# Editing an antibody Fv against the RelE toxin

Target, the addiction module toxin RelE from Nanoarchaeota: MFTIEYTDKVNKFLDKVKNRDPILYKSIVRKIEQIEESPYRFKPLRYDLKHYRRVHVKEPFVLVYKIDEKNRKIIIIDIDHHDKIYKKRFE

Starting Fv: VH: QVQLQQSGPELVRPGASVKMSCKASGYDFASFLLHWVKQRPGQALEWIGMIDPDDGDTTLNQKFRGKATLNVDKSSNTAYMQLSSLTSEDSAVYYCARRRRGKAYWGQGTTLTVSS VL: DIQMTQSPASLSASVGETVTITCRASENITGLLTWYQQKQGKSPQLLVYNADNLGEGVPSRFSGSGSGTQFSLKINSLQPEDFGGYFCQHNYSPTYTFGGGTKLEVK

Computed backbone of the complex, before any changes:
Amino acid sequence: MFTIEYTDKVNKFLDKVKNRDPILYKSIVRKIEQIEESPYRFKPLRYDLKHYRRVHVKEPFVLVYKIDEKNRKIIIIDIDHHDKIYKKRFE
Amino acid sequence: QVQLQQSGPELVRPGASVKMSCKASGYDFASFLLHWVKQRPGQALEWIGMIDPDDGDTTLNQKFRGKATLNVDKSSNTAYMQLSSLTSEDSAVYYCARRRRGKAYWGQGTTLTVSS
Amino acid sequence: DIQMTQSPASLSASVGETVTITCRASENITGLLTWYQQKQGKSPQLLVYNADNLGEGVPSRFSGSGSGTQFSLKINSLQPEDFGGYFCQHNYSPTYTFGGGTKLEVK
């Protein structure tokens, strides 16, 4: 069974925005539900990061996740401004 | 309780178009992908496509590109499918469905009959 | 599109028998496979999701197994209500496809 895991960074971000930006929070929750059903629906972050996928949430934010097929896990890695996401290195 | 209520049976002529509906209740409509499925009498299930009700983004089976068009109206929690240029091959029961983990919810089906 | 080859297309069996239905994917779909039961004139019902997890309220005589390209649904000790249609479907995006189905009939 594929389970959803959140990094500490994402949990902290979600706690912050839940009350401060409920439209963003709801957009994130909706996309996570879609990732759980259809993990390969959204595009890879970059060609050299094929194990990392991204989806746009409320502008200007992007959600990055990873599919760990061996352990049947989906890991929500980061949620940040698209300008910052495309500059980051993911390991 | 989650419910998907589909529109009633349709009897149409070849070459026409038809629009059928799927009204959702009992859950946050925009949060889950909605699927459309075709089944001709005595035949296998055939996936038509899916739509994200939040932003209208669709994915169609290549077989149904140019045949099926998927839309939603978030204000009424209703999904729509239009089928164009109808032929006898389009006579079938059409289902809408959503699922999450160990539970799937299907509409009751809409029967389409294309007849001269 | 990923093709799902389901076999057998039809199967005759008696109450109390154990049967196995298989589904083969044309490419690796990991474990993203669902089994549905469809009784005549009814909407499909989910039996197994993610290859080997039982759906809500599904009897334990049903079990799913497999990963990659080869998948099986096993029904132990068939009951009268188990006769009908069975379909596999992958949910490995961007598209979904169903197998051709298996008709399970009373012998």

The site combined a charged helical surface, running from Lys26 to Glu37, with the Ser38–Phe42 loop, the N-terminal Met1 and Phe2, and nearby Glu69 and Arg72. Binder residues are marked HC (heavy chain) or LC (light chain) and numbered sequentially along each chain; unmarked residues belong to the target. All structures and outcomes here were computed, and none was measured. Each trial was compared with the baseline, the best design up to that point.

## Trial 1: LC T30V

With LC T30V, predicted binding improved. The starting Fv had no reliable pose, whereas the new valine in CDR-L1 rested against Phe2 and Glu69. Exchanging a hydroxyl for a methyl plausibly suited the neighboring aromatic ring. This variant became the baseline.

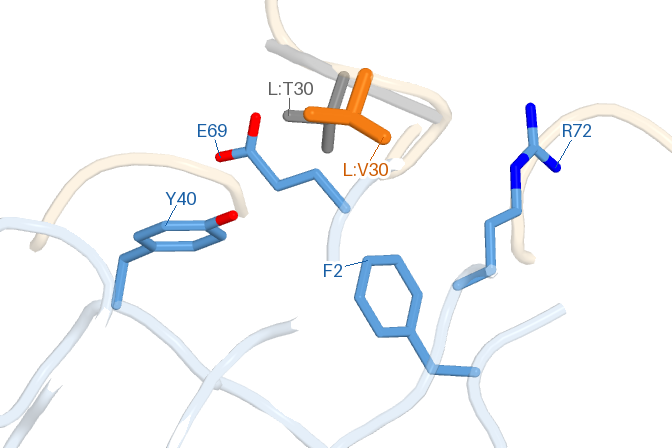
LC T30V near Phe2, Tyr40, Glu69 and Arg72, with the old side chain gray, the new one orange and target residues blue. The close-ups each come from a single predicted structure, whose polar contacts are dashed; the discussion ignores those that don't recur across predictions.

## Trial 2: HC A30L/R100K/K103R and LC Y96H

In this variant, modelled recognition was better. HC Leu30 (CDR-H1) lay against Arg30, as alanine had. In CDR-H3, HC Lys100 kept the salt bridge to Glu33, while HC position 103 remained out of contact. LC His96 (CDR-L3) retained a hydrogen bond to Ser38 but lost one to the Glu37 backbone.

Elsewhere, LC Tyr92 gained packing on Glu69, and an unfavorable approach of HC Lys74 to Arg30 disappeared, as did two salt bridges from CDR-H2. No single edit could be credited, and all four were kept.

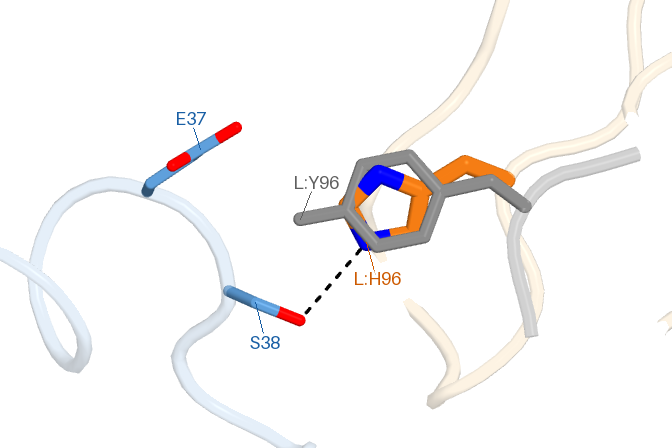
LC Y96H beside Glu37 and Ser38.

## Trial 3: HC D52N/K100R and LC L32Y/Y92E

These edits sharply decreased predicted affinity, leaving no reliable pose. HC Asp52 (CDR-H2) had paired with Lys31, which neutral asparagine could not do through charge, and HC Lys100 with Glu33. LC Leu32 (CDR-L1) had packed against Phe2 and Tyr40. Glutamate replacing LC Tyr92 may have repelled its former partner Glu69, although the cause was not isolated. The baseline stood.

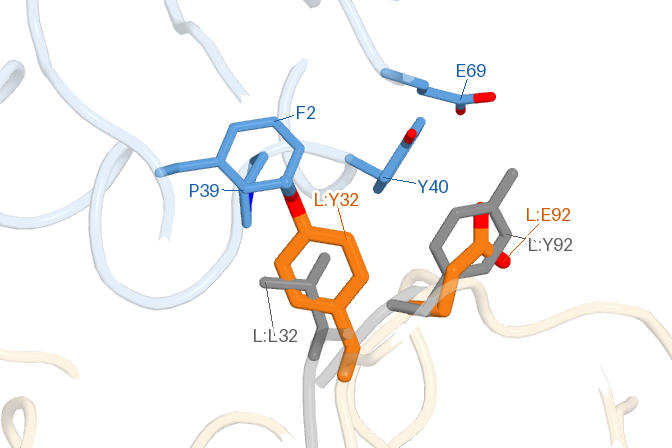
LC L32Y/Y92E with Phe2, Pro39, Tyr40 and Glu69.

## Trial 4: HC S31D

HC S31D stabilized the modelled complex. The CDR-H1 serine had only grazed Arg30, Glu33 and Gln34; aspartate formed a salt bridge with Arg30, and HC Asp54 regained its own. Firmer engagement of this arginine apparently outweighed lost contacts from LC Leu32 to Tyr40 and LC Ser67 to Arg72. The edit was carried forward.

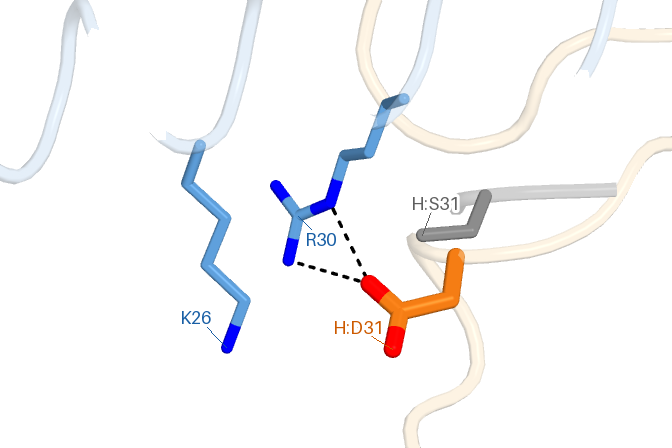
HC S31D near Lys26 and Arg30.

## Trial 5: HC L30Q/L33H/D52K and LC P94E

With these edits, the target was predicted to be held far more weakly, and no dependable pose emerged. They replaced three nonpolar contacts with polar side chains: HC Leu30 on Arg30, HC Leu33 (CDR-H1) on Gln34, and LC Pro94 (CDR-L3) on Arg41. They also reversed the charge of HC Asp52, which had bonded to Lys31 and Gln34. Repulsion from Lys31 was one plausible cause. All were discarded.

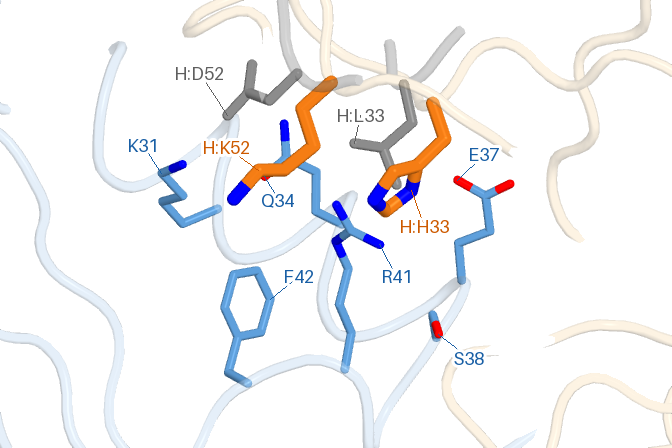
HC L33H/D52K among Lys31, Gln34, Glu37, Ser38, Arg41 and Phe42.

## Trial 6: LC Y92L

For LC Y92L, predicted binding became much worse. The CDR-L3 tyrosine had packed against Tyr40 and Glu69 and hydrogen-bonded to the latter. Leucine, shorter and lacking a hydroxyl, kept only the Tyr40 contact, suggesting that reaching Glu69 mattered greatly. Tyrosine was retained.

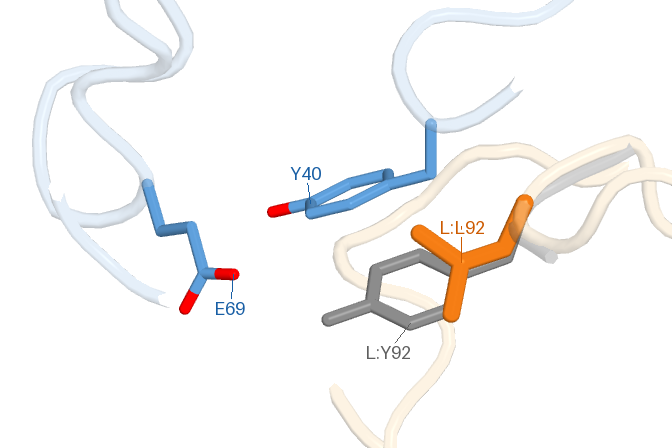
LC Y92L with Tyr40 and Glu69.

## Trial 7: HC L30Y/T59Q/K100N/R101V

In this variant, computed recognition was far poorer, and the pose shifted. HC Tyr30 scarcely reached Arg30, and HC Gln59 (CDR-H2) lost threonine's hydrogen bond to Arg41. In CDR-H3, HC Asn100 gave up the salt bridge to Glu33, while HC Val101 merely packed on Glu36, losing arginine's salt bridge there and its Met1 contact. Removing two positive charges opposite glutamates probably contributed. The baseline was unchanged.

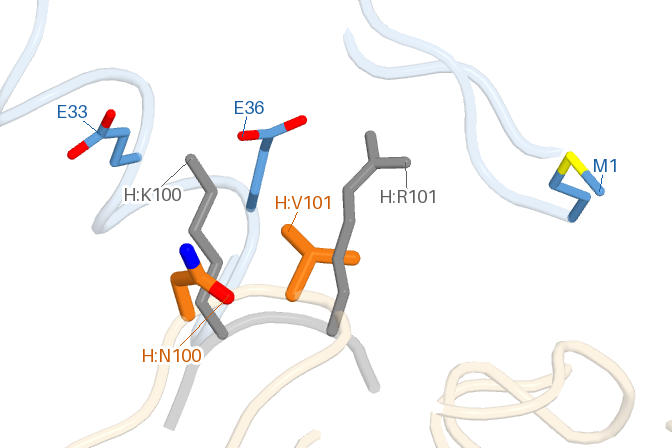
HC K100N/R101V near Met1, Glu33 and Glu36.

## Trial 8: HC D54Q/D57W

HC D54Q/D57W roughly matched the baseline in predicted affinity. These CDR-H2 edits removed salt bridges to Arg30 and Arg41, respectively, and HC Asp55 lost its bridge to Lys31. However, HC Gln54 still lay against Arg30, while HC Trp57 kept a backbone hydrogen bond to Arg41 and packed on Arg41 and Phe42. The broad indole may have compensated for the lost charges. The pair was not adopted.

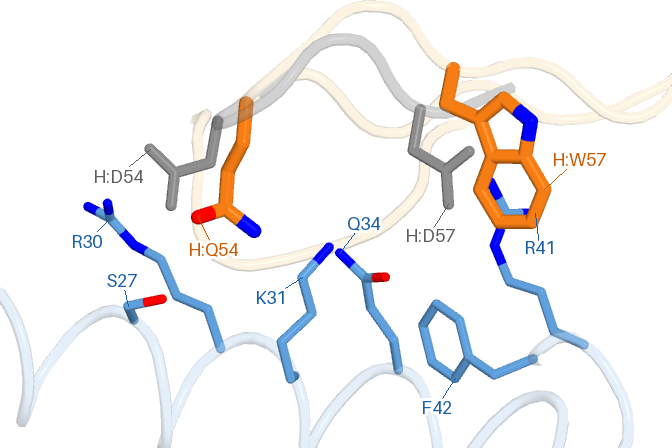
HC D54Q/D57W with Ser27, Arg30, Lys31, Gln34, Arg41 and Phe42.

## Trial 9: HC D31A/D54Y/R99K and LC Y49E

This combination destabilized the predicted complex. HC Ala31 and HC Tyr54 both packed on Arg30 where aspartates had formed salt bridges, and the tyrosine also reached Ser27. HC Lys99 (CDR-H3), like arginine, only brushed Glu37. In the framework, LC Glu49 lost tyrosine's contact with Met1. New packing by HC Phe32 and LC Leu32 apparently could not offset these losses, and the baseline stayed.

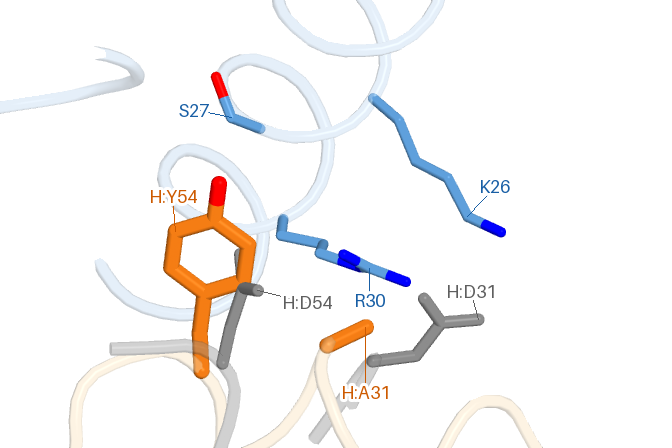
HC D31A/D54Y near Lys26, Ser27 and Arg30.

## Trial 10: HC R101Y and LC Y92L

With both edits, the target was expected to be held much more weakly, and the pose became unreliable. HC Arg101 had contacted Met1 and paired with Glu36, a charge interaction unavailable to tyrosine. Because LC Y92L was already damaging alone, the effect of HC R101Y could not be separated. Neither was kept.

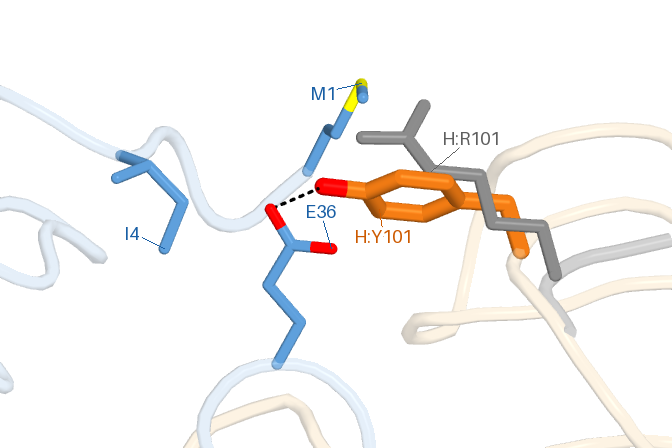
HC R101Y with Met1, Ile4 and Glu36.

## Trial 11: HC L30E

With HC L30E, predicted binding worsened. Glutamate replaced leucine's packing on Arg30 with a salt bridge, seemingly a good match. Yet HC Asp31 and HC Asp54 already paired with that arginine, so another carboxylate may have crowded like charges and gained too little to repay its desolvation. Leucine remained.

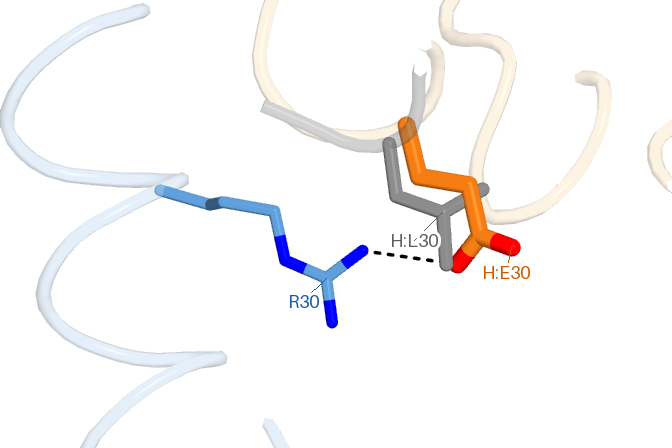
HC L30E beside Arg30.

## Trial 12: HC D31T

In the HC D31T variant, modelled recognition was essentially intact. Threonine traded the Arg30 salt bridge for packing against Arg30 and Glu33, while LC Asn50 lost contact with Met1. Close packing could apparently substitute for charge here, with threonine's extra methyl perhaps supplying what the original serine lacked. The baseline kept aspartate.

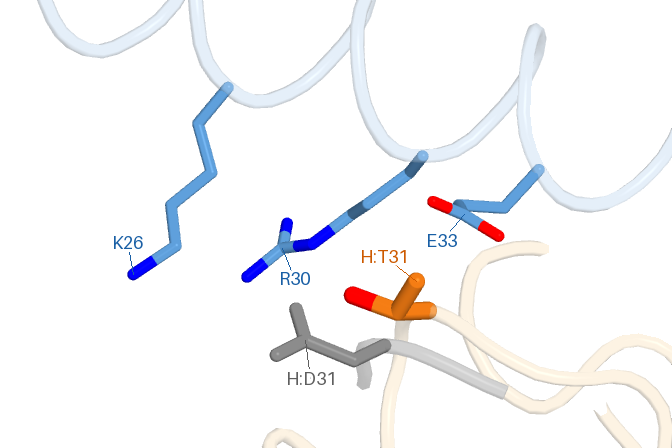
HC D31T near Lys26, Arg30 and Glu33.

## Trial 13: HC H35D/D57Y/T59R and LC S93R

This set greatly decreased predicted affinity and gave no trustworthy pose. HC His35 (CDR-H1) had hydrogen-bonded to Glu37, HC Asp57 and HC Thr59 had engaged Arg41, and LC Ser93 (CDR-L3) had skimmed Ser38 and Tyr40. Placing aspartate near Glu37 and arginine near Arg41 could have created two repulsions, though neither was tested alone. The set was dropped.

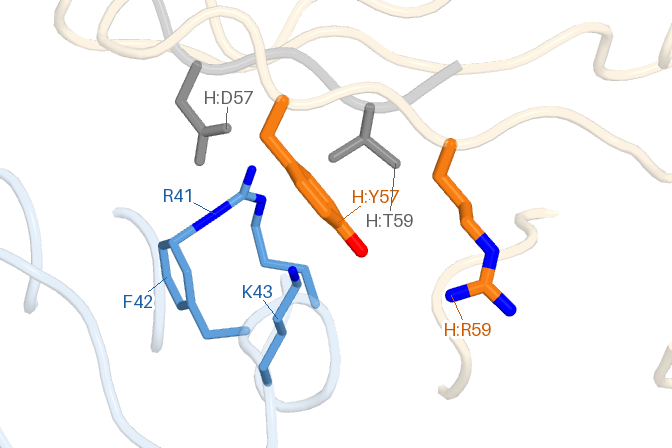
HC D57Y/T59R with Arg41, Phe42 and Lys43.

## Trial 14: HC D31N/T59D

HC D31N/T59D destabilized the computed complex. HC Asn31 replaced the Arg30 salt bridge with a hydrogen bond and packing, while HC Asp59 turned a hydrogen bond to Arg41 into a salt bridge. LC Leu32 regained Tyr40 and LC Asn50 lost Met1. These exchanges did not clearly explain the decline, particularly as neutral threonine had been tolerated at HC position 31. The baseline stood.

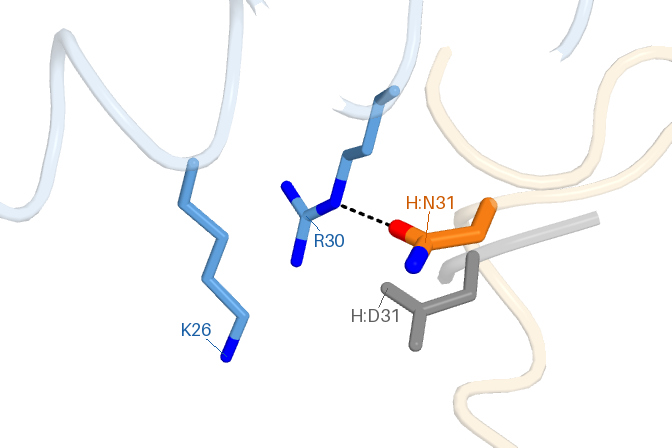
HC D31N near Lys26 and Arg30.

## Trial 15: LC N53V

With LC N53V, the target was predicted to be held about equally tightly. Valine in CDR-L2 packed against Met1, which asparagine had hardly reached. The nonpolar pairing was reasonable, but a contact at a chain terminus may have been worth little. It was not carried forward.

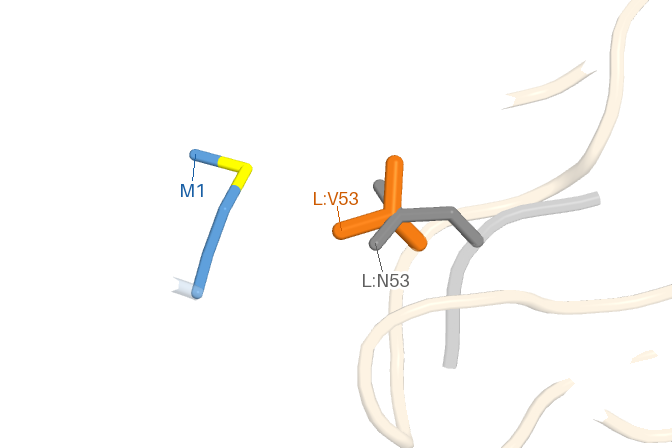
LC N53V beside Met1.

## Trial 16: HC H35N

For HC H35N, predicted binding stayed about where it was. The shorter asparagine lost histidine's hydrogen bond to Glu37. Meanwhile, HC Arg99 formed a salt bridge with Glu37 and HC Lys100 gained one with Glu36, so CDR-H3 may have made up the loss. Histidine was retained.

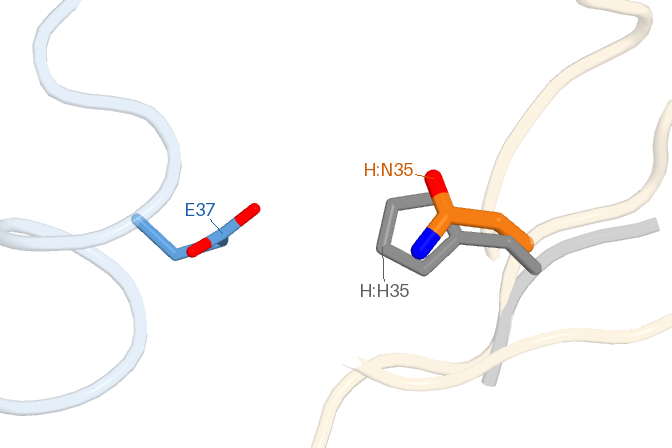
HC H35N near Glu37.

## Trial 17: HC L33V and LC T95P

In this variant, modelled recognition was far better. HC Val33 packed on Gln34 as leucine had, and LC position 95 (CDR-L3) made no steady contact before or after. The gains lay elsewhere: HC Asp57 paired with Lys31, HC Arg99 paired with Glu37, and LC Asn91 formed a backbone hydrogen bond to Ser38. Hydrogen bonds from HC His35 to Glu37 and HC Asp57 to Arg41 were lost.

A smaller side chain might have let the surfaces settle together, and proline might have stiffened CDR-L3, but neither edit was tested alone. Both entered the baseline.

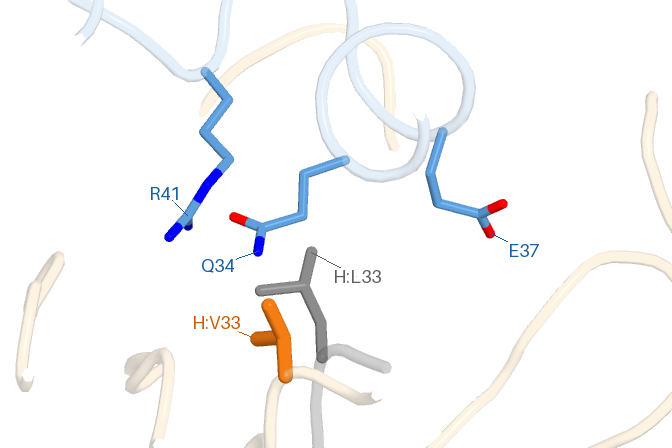
HC L33V with Gln34, Glu37 and Arg41.

## Trial 18: HC R99W

HC R99W left predicted affinity roughly level with the baseline. Tryptophan made only glancing contact with Glu37, where arginine had formed a salt bridge. That bridge therefore seemed dispensable and was unlikely to explain the preceding gain by itself. The edit was not adopted.

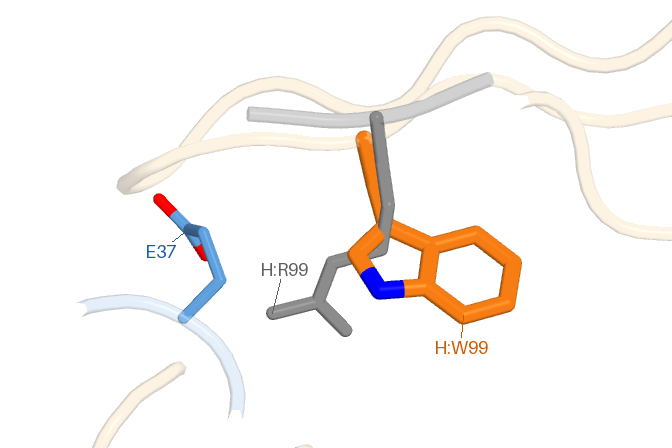
HC R99W beside Glu37.

## The final design

The best design came from trial 17 and carried HC A30L/S31D/L33V/R100K/K103R and LC T30V/T95P/Y96H. Its predicted binding was far better than that of the start, and its interface was modelled with confidence.

Final Fv: VH: QVQLQQSGPELVRPGASVKMSCKASGYDFLDFVLHWVKQRPGQALEWIGMIDPDDGDTTLNQKFRGKATLNVDKSSNTAYMQLSSLTSEDSAVYYCARRKRGRAYWGQGTTLTVSS VL: DIQMTQSPASLSASVGETVTITCRASENIVGLLTWYQQKQGKSPQLLVYNADNLGEGVPSRFSGSGSGTQFSLKINSLQPEDFGGYFCQHNYSPPHTFGGGTKLEVK

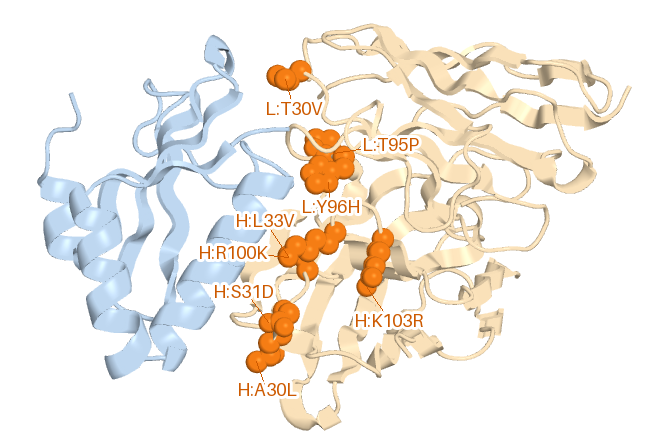
The final complex, with the target pale blue, the binder pale orange and side chains differing from the start as orange spheres.

## What the predictions favored

The predictions favored complementary charges along the helix. Aspartates at HC positions 28, 31, 52, 54, 55 and 57 met Lys26, Arg30, Lys31 and Arg41, while HC Arg99, Lys100 and Arg101 met Glu37, Glu33 and Glu36. Some of these charges were replaceable: threonine served at HC 31, tryptophan at HC 99, and glutamine with tryptophan at HC 54 and 57. Every set that altered HC Asp52 or removed the charge at HC 100 or 101 fared much worse, though those edits were never isolated.

On the light chain, the clearest need was tyrosine at LC 92, spanning Tyr40 and Glu69. The models also favored small nonpolar valine at LC 30 beside Phe2, and the combination of HC Val33 against Gln34 with LC Pro95. LC Leu32 and Pro94 supplied further packing, and LC Asn91 and His96 hydrogen-bonded to Ser38.

The results argued against shortening LC Tyr92, adding another acid at HC 30 and, less directly, placing like charges opposite Lys31, Glu37, Arg41 or Glu69. An extra salt bridge or hydrophobic contact did not in itself improve predicted binding.